The target is a fluoroacetyl-CoA-specific thioesterase-like domain-containing protein from Ruminococcus.

Target sequence: MKDITIGLTGTSELTVSENELAKNVGSGSLEVFATPVMIMLMEKAACSCITEYLEGDETTVGTEMNVKHTSATPKNMKVCAEAELLEVNGRELIFSVKAYDEAGDIGSGIHKRFLVYGDKFIQKTYSKI

Starting antibody Fv, numbered sequentially along each chain: VH: QVQLVQSGAEVKKPGASVKVSCKASGYTFTDYDINWVRQAPRQGLEWMGMINPDDGYTRYAQKFKDRVTMTRDTSTSTVYMELSSLRSEDTAVYYCAREGLNENGEIVVYWGQGTLVTVSS VL: DIVMTQTPLSLSVTPGQPASISCRSSESLLGPLGPTSLYWYLHKPGQPPQLLIYLVNKRASGVPDRFSGSGSGTDFTLKISRVEAEDVGVYYCMQDEDFPPTFGGGTKVEIK

Every structure and every effect on binding described here comes from computation, not from an experiment.

The first variant, VH Y57S in CDR-H2, ranks about level with the start. VH Tyr57 rests against the target's loop residues Glu55 and Gly56, whereas the small serine makes no lasting contact. That packing therefore seems to contribute little, and the start remains the running best.

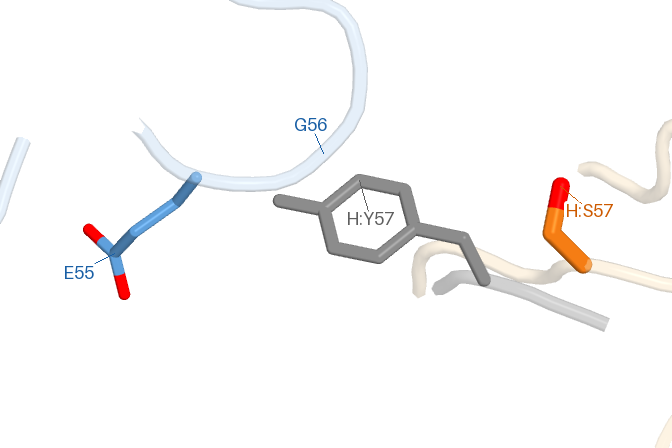
VH Y57S near target Glu55 and Gly56, with the old side chain gray, the new one orange and target residues blue. Throughout, dashed lines are the polar contacts of just the one model drawn; the text follows the consensus of the predictions, so the two can differ.

VH Y57W + VH V108T + VL F99Y ranks higher and becomes the running best. The tryptophan covers the same loop residues as the tyrosine did, and VH position 108 stays off the target. In CDR-L3, VL Tyr99 keeps the packing against target Tyr117 and, now carrying a hydroxyl, also touches and hydrogen-bonds to target Lys120, which loses its salt bridge to VH Glu99. This variant alone cannot show which substitution helps.

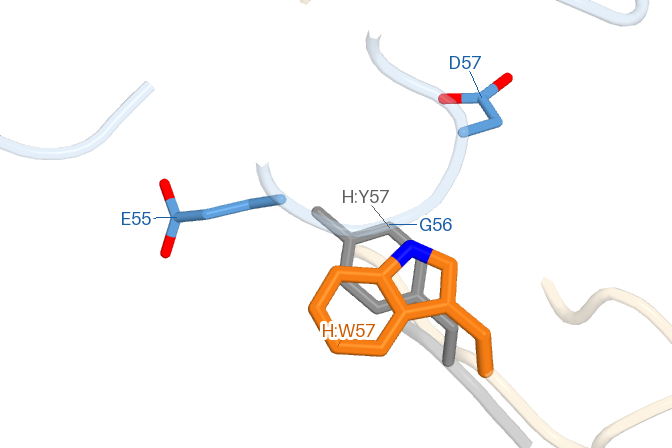
VH Y57W beside target Glu55, Gly56 and Asp57.

The double reversion VH W57Y + VL Y99F is predicted to destabilize the complex. VH Tyr57 reaches only target Gly56, and VL Phe99 keeps target Tyr117 but lets go of Lys120. VH Glu99 regains its salt bridge to that lysine, apparently without making up the loss.

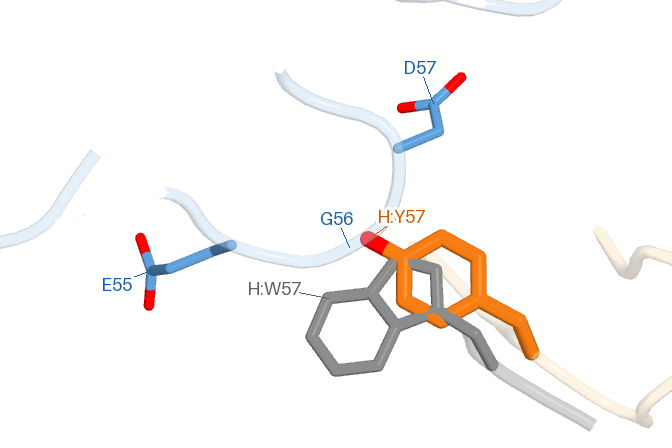
VH W57Y with target Glu55, Gly56 and Asp57.

VH L101R + VL P35E + VL S37D ranks far lower. In the running best, VH Leu101 lies against Gln123, Tyr126 and Ser127 of a target helix, while VL Pro35 and Ser37 hydrogen-bond to its Lys124. The variant cannot be placed reliably on the target, so its contacts are unknown. Pressing new charges against this helix may be costly, but no single substitution can be blamed.

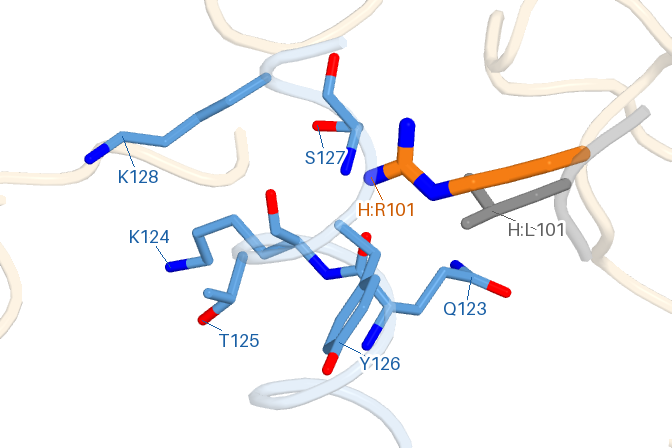
VH L101R, overlaid on the earlier design's pose, with target residues Gln123 through Lys128.

For VH W57Y alone, the predicted effect is neutral, and the running best keeps its tryptophan. Contact with target Glu55 disappears while that with Gly56 remains. Since this reversion is harmless by itself, the drop in the double reversion points to VL Y99F and its lost hold on target Lys120.

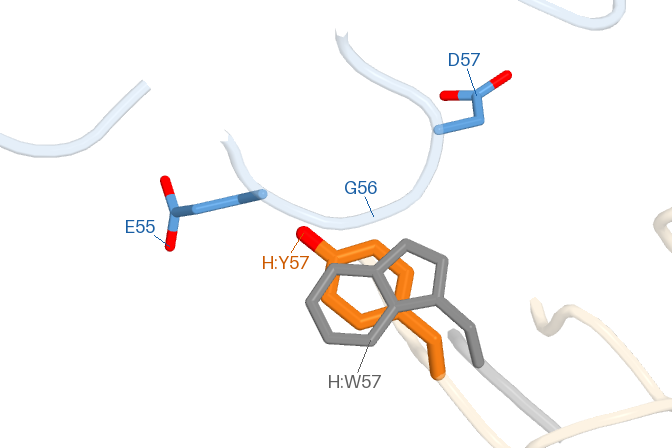
VH W57Y next to the target's Glu55, Gly56 and Asp57.

With VL D98L in CDR-L3, the antibody is expected to be a weaker binder. Leucine still leans on target Arg91 but cannot replace the aspartate's hydrogen bond to target Tyr117. Next door, VL Tyr99 also loses contact with target Lys120, suggesting that the aspartate helps to position this part of the loop.

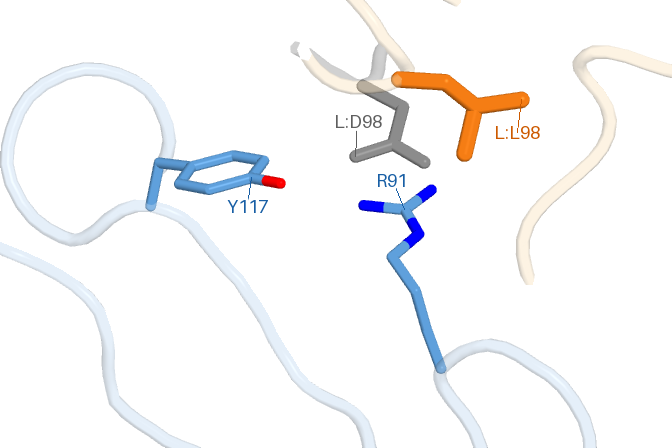
VL D98L with target Arg91 and Tyr117.

VL S37Y, in CDR-L1, ranks lower. The serine hydrogen-bonds to target Lys124; the tyrosine lies against both Lys120 and Lys124 and bonds to their backbone. Meanwhile, VL Tyr99 loses its hydrogen bond to target Lys120. The ring may crowd the arrangement around these lysines, a reminder that added contacts need not improve an interface.

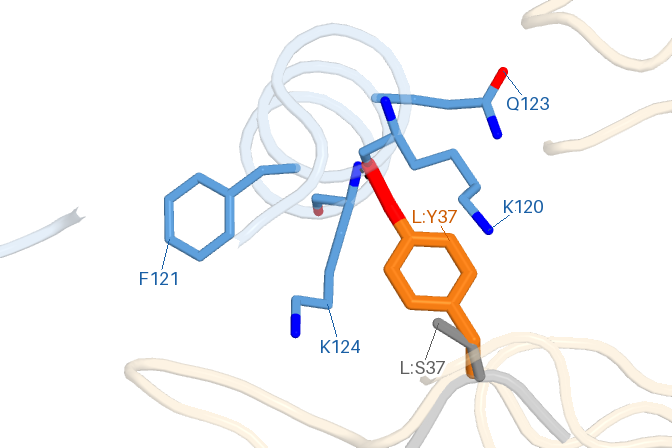
VL S37Y among target Lys120, Phe121, Gln123 and Lys124.

The predicted effect of VH W57T + VH T108N + VL N57K is negative. VH Thr57 gives up the packing against target Glu55 and Gly56, and the other two positions have no persistent target contact before or after. Serine shed the same packing without penalty, so the contacts do not explain this result.

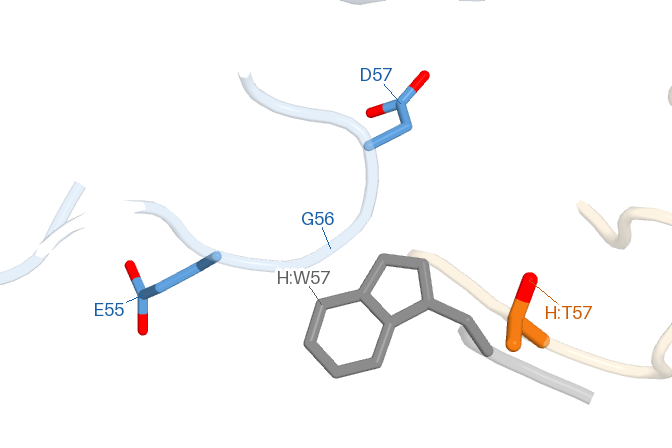
VH W57T near target Glu55, Gly56 and Asp57.

VH D33N, in CDR-H1, leaves the ranking essentially unchanged and is not carried forward. The aspartate sits near the like charges of target Asp57 and Asp119, whereas neutral asparagine hydrogen-bonds to Asp119. The exchange looks favorable chemically, and the contacts do not reveal why it brings no gain.

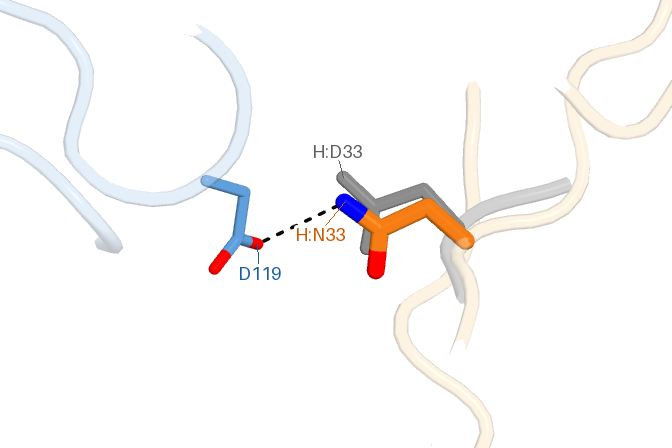
VH D33N beside target Asp119.

Together, VH L101V + VL S37Q are predicted to destabilize the complex. The shorter valine keeps target Gln123 but no longer reaches Tyr126 or Ser127. The glutamine touches target Lys124 without the serine's hydrogen bond, and that lysine also loses its packing with VL Pro35 and its salt bridge to VL Glu97. Either substitution could account for the drop.

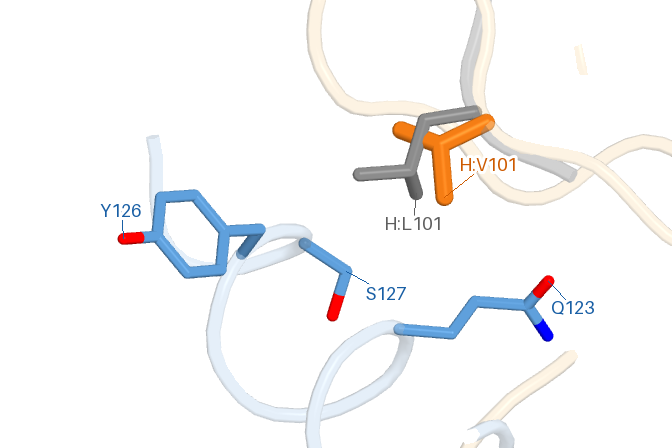
VH L101V with target Gln123, Tyr126 and Ser127.

The variant VH N52D + VL D96K + VL E97S is expected to be a much weaker binder. In the running best, VH Asn52 makes no lasting target contact, but VL Asp96 forms a salt bridge with target Lys120, and VL Glu97 pairs with target Arg91 and Lys124. No trustworthy model of the new complex emerges. Reversing one negative charge and removing another opposite this basic patch is a plausible cause, though neither change is tested alone.

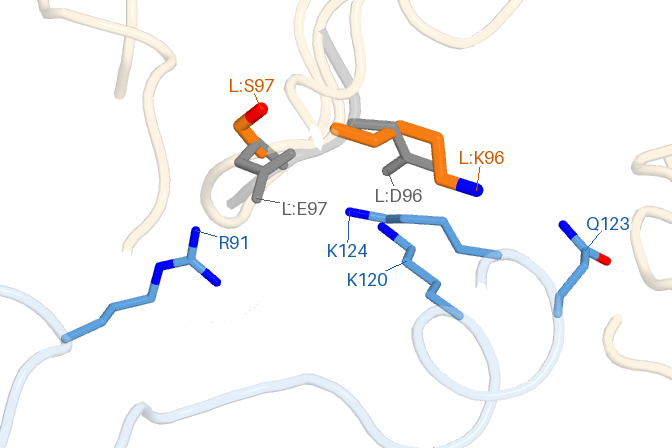
VL D96K + VL E97S, overlaid on the earlier design's pose, with target Arg91, Lys120, Gln123 and Lys124.

VL Y99F + VL P101I ranks about the same as the running best and is not kept. VL Pro101 only grazes target Lys120, and the isoleucine has no stable target contact. VL Phe99 lacks the hydrogen bond but, unlike in the double reversion, stays against target Lys120 as well as Tyr117, and VH Arg59 gains contact with that tyrosine. This packing may offset the missing hydroxyl.

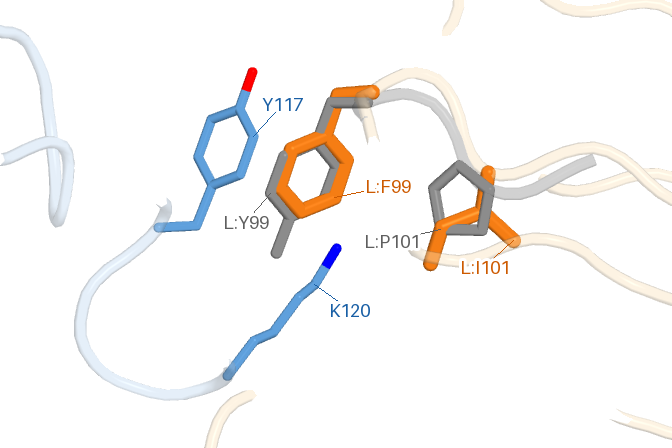
VL Y99F + VL P101I near target Tyr117 and Lys120.

VH D33E + VL L55F is predicted neither to stabilize nor to destabilize the complex, so the running best stands. The glutamate avoids the aspartate's close approach to target Asp57 and Asp119 but finds no partner. In CDR-L2, phenylalanine rests on target Lys124 just as leucine does.

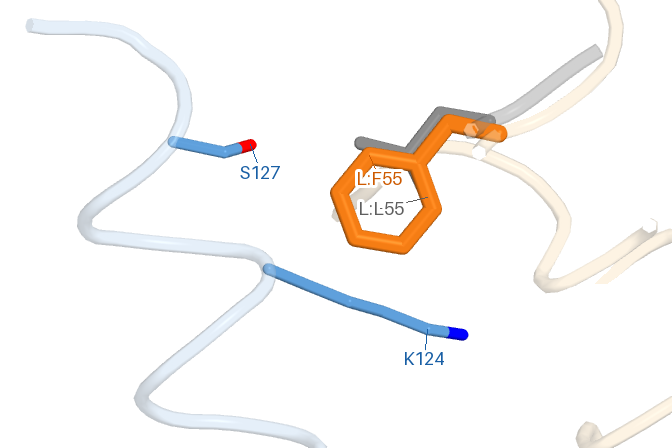
VL L55F beside target Lys124 and Ser127.

For VH W57Y + VH G105H, the predicted effect is positive, and both substitutions enter the running best. In CDR-H3, VH Gly105 merely brushes target Tyr126 and Ser127, whereas histidine has a ring to lay against Ile129, just beyond the helix. VL Pro32 also trades target Thr63 for Val61 and Val116, and VH Arg59 meets target Tyr117. Because VH W57Y alone is neutral, the histidine is the likely source of the gain.

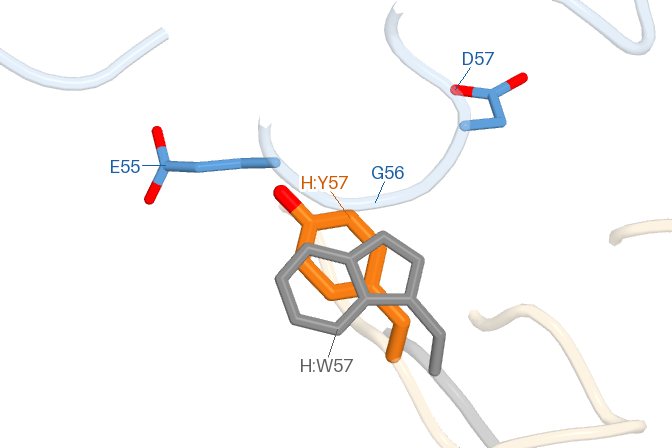
VH W57Y alongside target Glu55, Gly56 and Asp57.

VL P35I, in CDR-L1, is predicted to stabilize the complex and is carried forward. Isoleucine gives up the proline's backbone hydrogen bond to target Lys124 but still lies along that lysine and now reaches target Phe121. Around it, target Lys124 gains contacts with VH Ile107 and VL Asp96 and loses its salt bridge to VL Glu97, while VH Glu99 releases target Gln123. The added nonpolar packing seems to outweigh the polar losses.

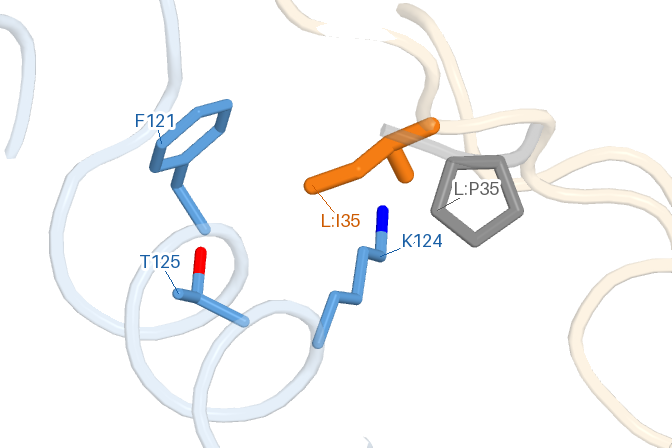
VL P35I with target Phe121, Lys124 and Thr125.

At the same position, VL I35N ranks lower. Asparagine is similar in size to isoleucine but polar; it loses target Phe121 and only skims Lys124 and Thr125. This supports the idea that the site rewards hydrophobic contact with the aromatic ring and the lysine's hydrocarbon stem.

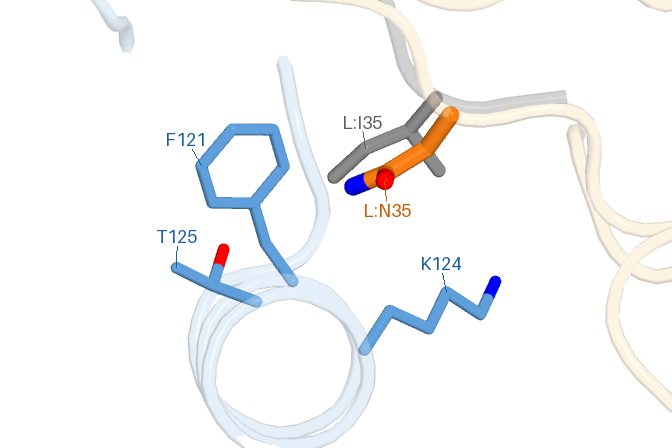
VL I35N near target Phe121, Lys124 and Thr125.

VL Y99K is expected to give a weaker binder. The lysine still touches target Tyr117 and forms a salt bridge with target Asp57, but the tyrosine's hydrogen bond to target Lys120 is gone. Packing also lapses between VH Arg59 and target Tyr117, and between VL Asp96 and target Lys120. Neither the new ion pair nor the renewed contacts of VH Glu99 with target Lys120 and Gln123 appear to compensate.

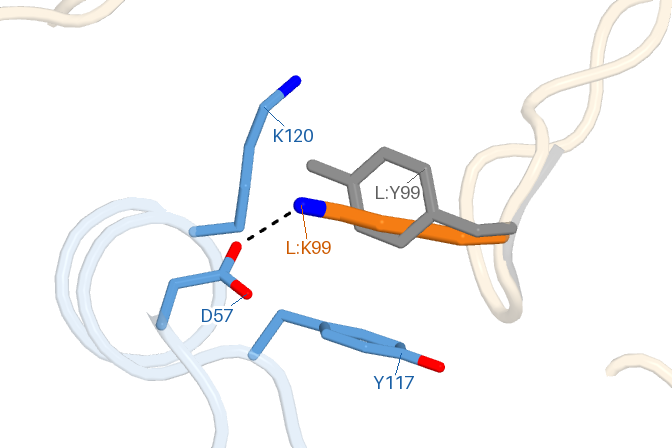
VL Y99K among target Asp57, Tyr117 and Lys120.

The best design overall carries VH G105H + VH V108T + VL P35I + VL F99Y, with VH position 57 back at tyrosine. It ranks far higher than the start, and its interface is modelled with confidence.

Final sequence: VH: QVQLVQSGAEVKKPGASVKVSCKASGYTFTDYDINWVRQAPRQGLEWMGMINPDDGYTRYAQKFKDRVTMTRDTSTSTVYMELSSLRSEDTAVYYCAREGLNENHEITVYWGQGTLVTVSS VL: DIVMTQTPLSLSVTPGQPASISCRSSESLLGPLGITSLYWYLHKPGQPPQLLIYLVNKRASGVPDRFSGSGSGTDFTLKISRVEAEDVGVYYCMQDEDYPPTFGGGTKVEIK

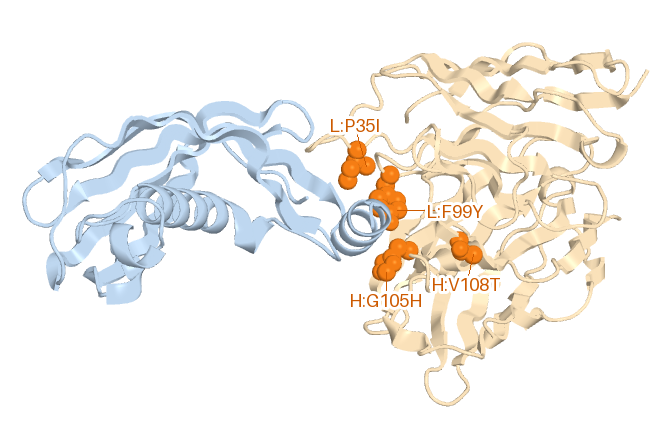
The whole final complex, with the target pale blue, the binder pale orange and side chains that differ from the start as orange spheres.

The predictions favor a binder that holds the target helix from Lys120 to Ser127 with both charge and nonpolar packing. In CDR-L3, that means acidic side chains at VL 96 and 97 facing target Lys120, Lys124 and Arg91, a hydrogen-bonding aspartate at VL 98 for target Tyr117, and an aromatic ring at VL 99 that also engages target Lys120, most dependably tyrosine. In CDR-L1, they favor hydrophobic isoleucine at VL 35 against target Phe121 and a small serine at VL 37; VL Pro32 and Leu33 cover the neighboring target strands but are never varied. In CDR-H3, they favor leucine at VH 101 along the helix and histidine at VH 105 reaching target Ile129.

VH 33 and VH 57 tolerate some change with no clear reward, and the value of VH Thr108 is unresolved. The predictions argue against asparagine at VL 35, bulk at VL 37, leucine at VL 98 and lysine at VL 99. They are least favorable to combinations that strip the acidic residues from VL 96 and 97 or place new charges at VH 101, VL 35 and VL 37.